The target is a glutaredoxin domain-containing protein from Chlorellaceae: MGLGASRLTPEAMSAAKQLVDSTISGNKVVIFSKTYCPYCVKGKRALEKFLPKSKITAIELDGRNDGAAIQDYLLELTGGRSVPRVFIDGQFIGGGDDTDALARNGKLEVMLRNAGVL

The starting binder is a nanobody, numbered sequentially along its chain: QVQLQESGGGLVQAGGSLRLSCAASGRTSSINASGWFRQAPGKEREFVAAILLGNGKTYDADSVKGRFAISRDNAKNTVYLQMNSLKPEDTAVYYCAASSARVLTPVDSFYKYWGQGTQVTVSS

Computed backbone of the complex, before any changes:
Amino acid sequence: MGLGASRLTPEAMSAAKQLVDSTISGNKVVIFSKTYCPYCVKGKRALEKFLPKSKITAIELDGRNDGAAIQDYLLELTGGRSVPRVFIDGQFIGGGDDTDALARNGKLEVMLRNAGVL
Amino acid sequence: QVQLQESGGGLVQAGGSLRLSCAASGRTSSINASGWFRQAPGKEREFVAAILLGNGKTYDADSVKGRFAISRDNAKNTVYLQMNSLKPEDTAVYYCAASSARVLTPVDSFYKYWGQGTQVTVSS
């Protein structure tokens, strides 16, 4: 059992899994984020070099009751609990520093074109 | 803890086929995803394809879509890359990689385990 029954129960984890999986499958560009996090800002800025905000699906975890459960599921899914977690075309591309590096080396633009958002 | 060994590379005429194999040994229960990357001389390492070992879901780079297919045989701890309709541009060292993450990723830095590589040369 984890801390806080509602966030750590099998039902809470199943709900988090469903939300994350459906979000990354249903949206071309997804960032799981916290509004105050500098690395999340970095990741968003990197994406915004190529895309308007309207094409970026940002899920802000600091404003959600299920935020901790989502982070727990993202840990299982990606190997890291930290924000941001960035997905393009259902594929995990990393956190804020990873996304920034991909933008600077030209690979982010290629990934976005392959996803059909450019 | 996990060792990966590629095989099946070689010289092939354009339009031909090869199948690469990647055998995993050691603590193979710790890996959940596997992928293929390639590097041609003077170029950066490039994502080719990835597979989730648990359910067989795959993702292919656009440059090989329709020509290459990644697959796995979990009983043999082996992942394959079937390469059809080969082009001179496919000439590269091909690397097998593995990750403990349960998600597909085209980003090489998220793969912890790497093979030594196998050369594929496609002559025109």

Every structure and effect on binding described here is a prediction model's guess, presumably a sensible one, and none has been measured.

What does Y59E do to the starting nanobody, the first incumbent, whose CDR2 residue Y59 hydrogen-bonds to target D89 and rests against Q91? The swap is predicted to diminish binding sharply. E59 still touches Q91 but loses the hydrogen bond, and its negative charge is probably unwelcome near D89.

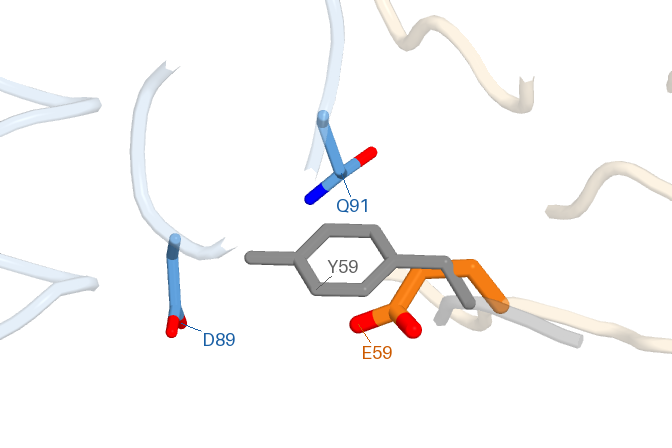
Y59E beside target D89 and Q91, with the old side chain in gray, the new one in orange and target residues in blue. Each close-up shows one of several predicted models, with close polar atoms joined by dashes; the text counts only contacts that most of the models share.

In CDR3, R102 forms a salt bridge with target E76 and a backbone hydrogen bond with L77, while P106 lies against target Q91 and M111. How does R102A/P106L fare? Predicted binding is greatly reduced, and the nanobody has no reliable placement on the target. Losing either the charge or proline's restraint on the loop could be responsible.

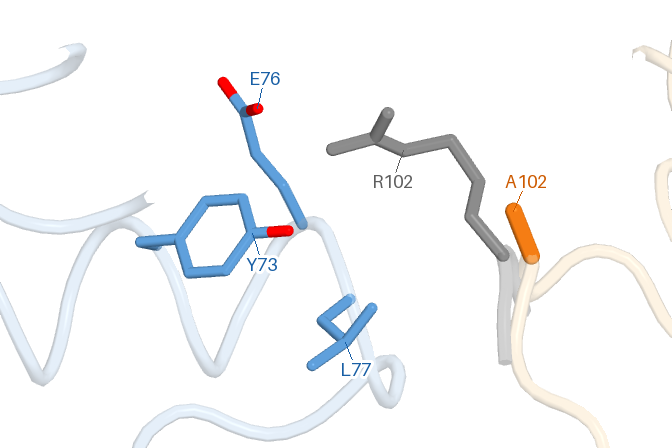
R102A, laid onto the incumbent's pose, with target Y73, E76 and L77.

What about R102H alone, at the arginine that pairs with target E76 and bonds to the L77 backbone? This is predicted to be very harmful, leaving the binding mode uncertain. Histidine is shorter and mostly neutral, so it probably cannot replace the salt bridge.

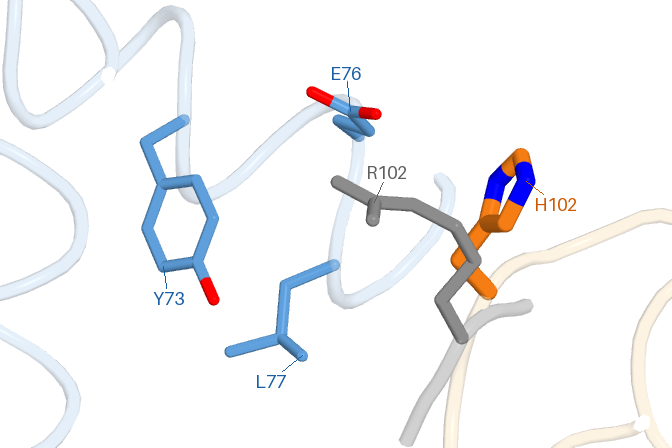
R102H near target Y73, E76 and L77.

Further along CDR3, V107 touches target I93, and F110 covers target F92, I93, G94 and D98. What follows from V107A/F110N? The pair is predicted to diminish binding severely, and no dependable complex emerges. Both swaps remove nonpolar surface from a largely hydrophobic contact, so either may contribute.

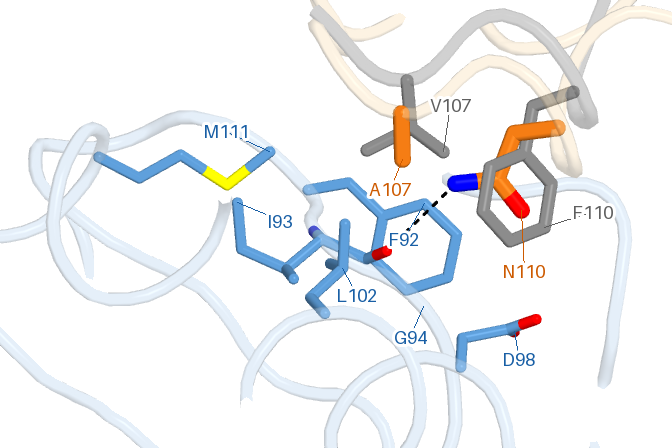
V107A/F110N with target F92, I93, G94, D98, L102 and M111.

How does F110E, a single swap of the ring that covers target F92, I93, G94 and D98, compare with the incumbent? Predicted binding is far weaker, with no trustworthy pose. Glutamate would put a charge against hydrophobic side chains and close to the acidic D98, both likely costs.

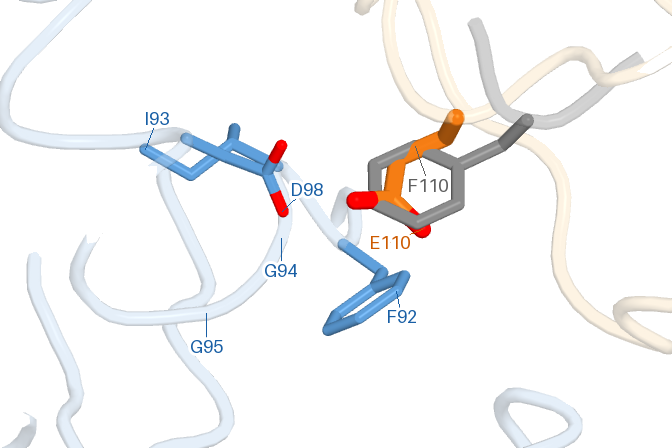
F110E beside target F92, I93, G94, G95 and D98.

What happens with R102K/F110E, which changes both the partner of target E76 and the ring on the patch around target F92? This design is predicted to bind much more weakly, and its position is unresolved. Lysine keeps the positive charge, but F110E is damaging enough alone that little can be learned about K102.

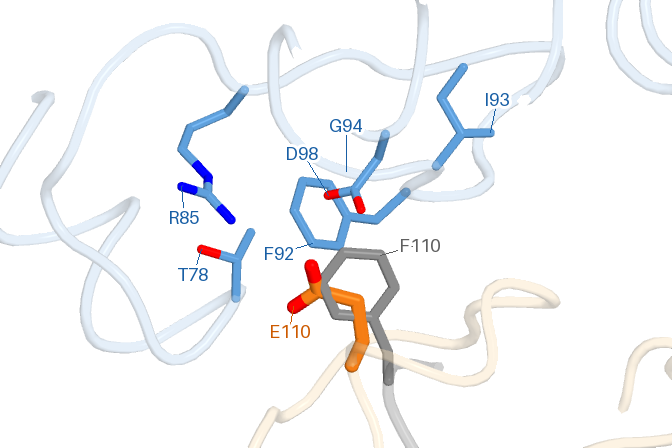
The F110E swap of this pair, with target T78, R85, F92, I93, G94 and D98.

A101 in CDR3 sits against target T78. What comes of adding a hydroxyl through A101S? The swap is predicted to be strongly harmful. S101 hydrogen-bonds to the backbone of target L77 and gives up the packing on T78. The site seems to prefer nonpolar contact, perhaps because the new bond does not repay the cost of taking a hydroxyl out of water.

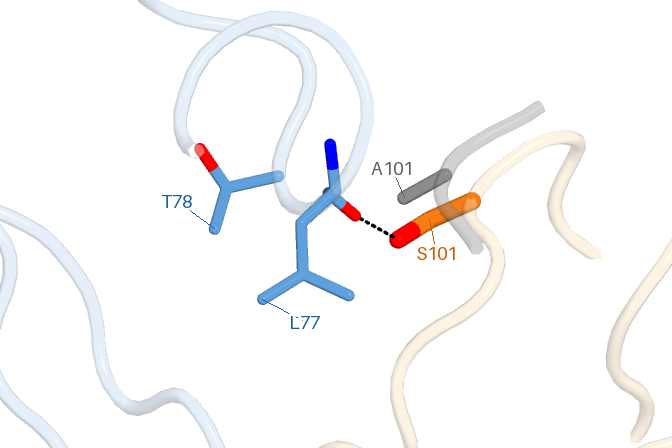
A101S next to target L77 and T78.

How does Y59H affect the position where tyrosine bonds to target D89 and leans on Q91? Predicted binding is essentially unchanged, and the incumbent stays. H59 loses the bond to D89 but both touches and hydrogen-bonds to Q91. A mostly neutral aromatic ring against Q91 may therefore matter more than that particular bond.

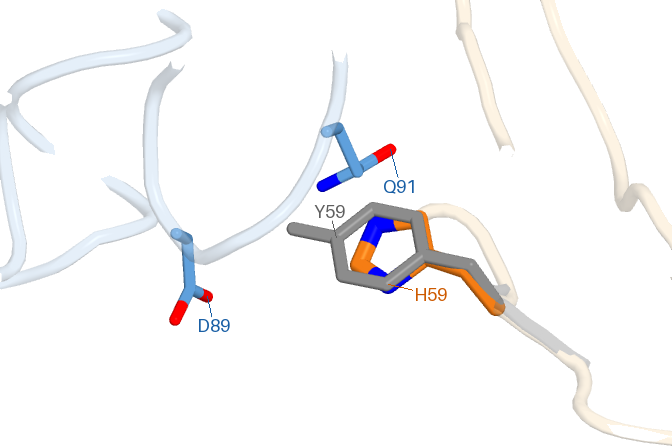
Y59H with target D89 and Q91.

L104 in CDR3 makes a backbone-to-backbone hydrogen bond with target F92. What is the effect of L104V? It is predicted to diminish binding greatly, and the model cannot place the nanobody with confidence. A backbone contact does not itself explain this, though valine's branch next to the main chain might disturb the loop's shape.

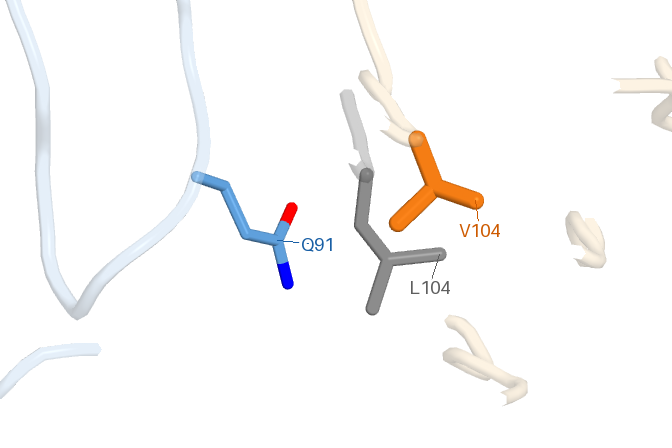
L104V near target Q91.

What does F110Y do to the ring lying on target F92, I93, G94 and D98? Predicted binding is reduced, though less drastically than with glutamate. Y110 gains a hydrogen bond to D98 and retains the other contacts except that with I93. The added polar bond apparently fails to make up for poorer hydrophobic packing.

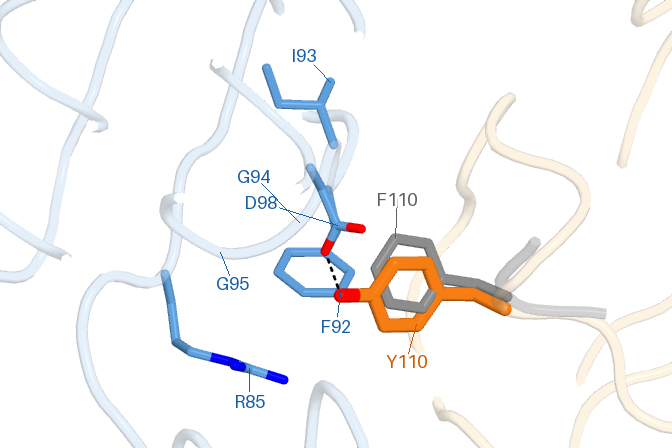
F110Y among target R85, F92, I93, G94, G95 and D98.

V103 in CDR3 nestles among target L77, T78 and F92, and its neighbor L104 bonds to the F92 backbone. How does V103L/L104H turn out? The combination is predicted to be very harmful and yields no well-defined complex. Leucine may crowd the space that valine fills, or histidine may suit position 104 poorly; this design cannot separate the two.

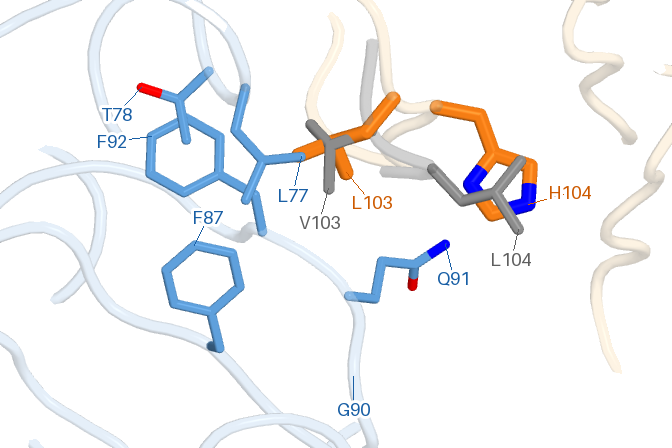
V103L/L104H with target L77, T78, F87, G90, Q91 and F92.

G54 in CDR2 has no consistent contact with the target. What does G54S bring? Predicted binding is improved, and this design becomes the incumbent. S54 makes no lasting contact either, and binder A101 loses its touch on target T78, so the contacts do not explain the gain. Serine might make CDR2 less flexible.

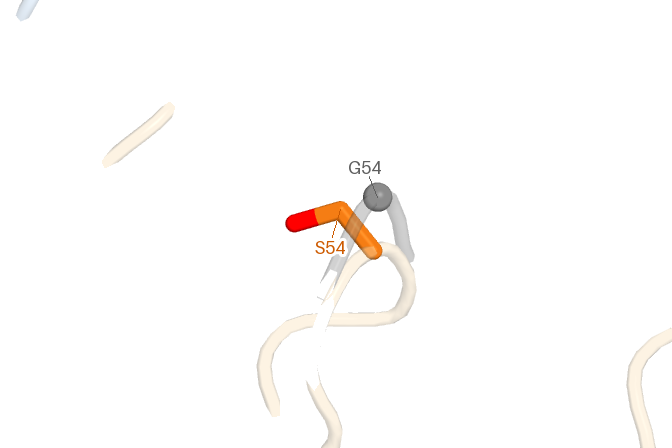
G54S, with no target residue close enough to be drawn.

In this incumbent, L104 bonds to the backbone of target F92, and F110 touches target F92, G94 and D98. What results from L104A/F110L? The pair is predicted to boost binding and is carried forward with G54S. A104 keeps the backbone bond, and L110 settles against target F92 and I93. Elsewhere, A101 regains target T78, V107 reaches target M111, and binder D108 forms a salt bridge with target K107. Smaller nonpolar side chains may let CDR3 seat more closely, although neither swap can be credited alone.

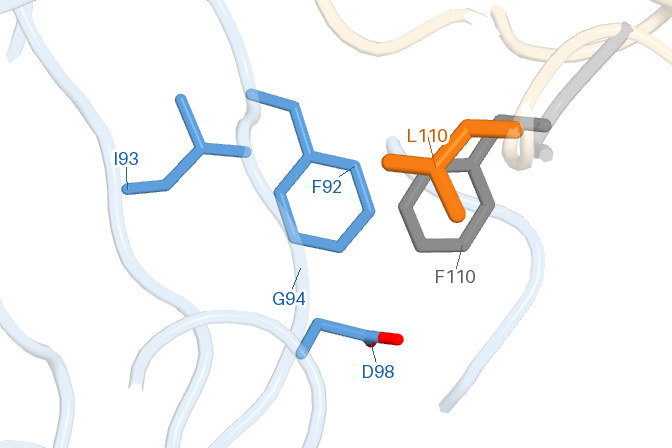
The F110L swap of this pair, with target F92, I93, G94 and D98.

Y59 now rests on target Q91, and P106 on target Q91, I93 and M111. Where does Y59S/P106N lead? Predicted binding is much reduced, and the docking becomes uncertain. Small polar residues replace both an aromatic ring and a rigid, nonpolar proline, which plausibly costs packing and loop shape, in unknown shares.

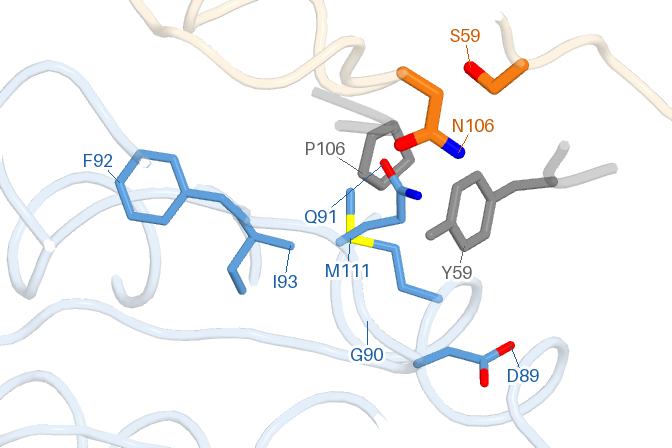
Y59S/P106N with target D89, G90, Q91, F92, I93 and M111.

What happens when A101L enlarges the side chain that touches target T78? The swap is predicted to be helpful and joins the incumbent. L101 keeps the T78 contact, R102 adds packing against target E76, and V103 trades target T78 for F87. The salt bridge from framework E44 to target K107 is lost. Taken with A101S, this suggests that position 101 rewards hydrophobic surface and has room for more of it.

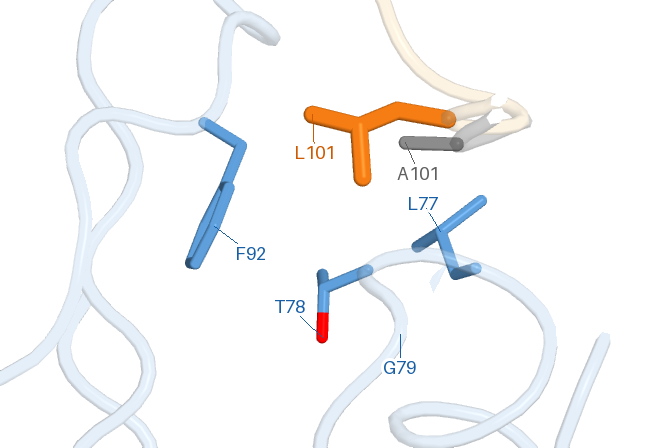
A101L beside target L77, T78, G79 and F92.

A50 in CDR2 only grazes target Q91, while T105 in CDR3 hydrogen-bonds to the backbone of target F92. How does A50S/T105G fare? It is predicted to diminish binding markedly. S50 still just brushes Q91, and G105 loses the hydrogen bond, scarcely reaching Q91 and F92. Binder K57 gains a salt bridge and a hydrogen bond with target D89, but framework D62 shifts from target N114 to target V110, and R102 loses its packing against target E76. The missing threonine hydroxyl and a looser loop are plausible causes, though T105G is not tested alone.

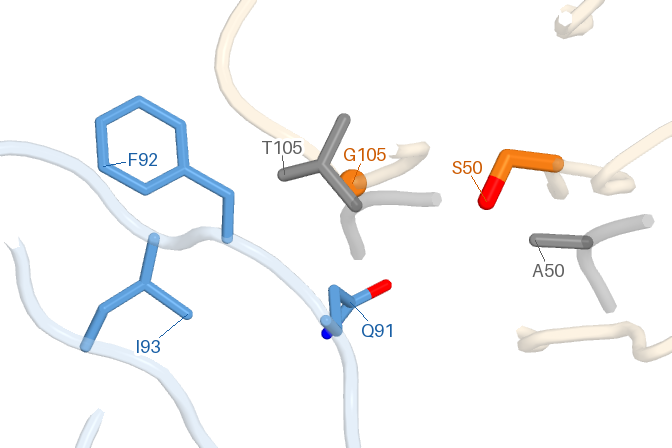
A50S/T105G with target Q91, F92 and I93.

What does Y59R do where tyrosine lies against target Q91? It is predicted to be highly harmful, with no convincing bound arrangement. Although target D89 is nearby, a positive charge does no good here, just as a negative one did none. A long, flexible side chain probably replaces the ring poorly.

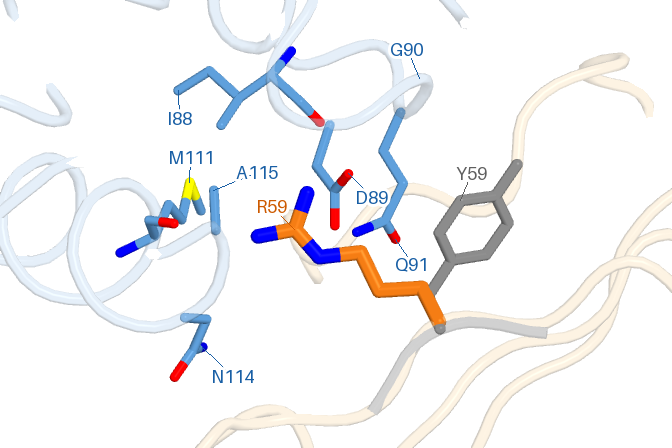
Y59R, laid onto the incumbent's pose, with target residues including D89, G90, Q91, M111 and N114.

The best design overall is G54S/A101L/L104A/F110L, with a confidently modelled interface and predicted binding much improved over the start: QVQLQESGGGLVQAGGSLRLSCAASGRTSSINASGWFRQAPGKEREFVAAILLSNGKTYDADSVKGRFAISRDNAKNTVYLQMNSLKPEDTAVYYCAASSLRVATPVDSLYKYWGQGTQVTVSS

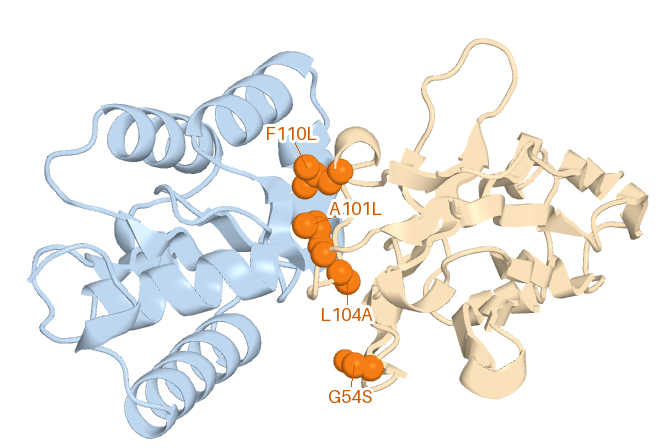
The whole final complex, with the target in pale blue, the binder in pale orange and the side chains that differ from the start as orange spheres.

The predictions favor a binder whose CDR3 runs along the target's Q91–G94 strand, held to the F92 backbone by the main chain of residue 104 and the side chain of T105. Around these bonds they favor nonpolar side chains: leucine at 101 on target T78, valine at 103 among target L77, F87 and F92, P106 and V107 on target I93 and M111, and leucine at 110 on target F92 and I93, the last tested only together with alanine at 104. Polar contacts complete the interface, with R102 at target E76 and L77, D108 at target K107, and D62 at target N114. Position 59 does best with tyrosine or histidine against target Q91, and serine at 54 is favored without any steady contact.

The predictions argue against charge at 59, polar side chains at 101 or 110, histidine in place of R102, and valine at 104. Designs that replace V103, T105, P106 or V107 also fare badly, though each carries a second swap. On this surface, a new hydrogen bond is not expected to compensate for lost hydrophobic packing.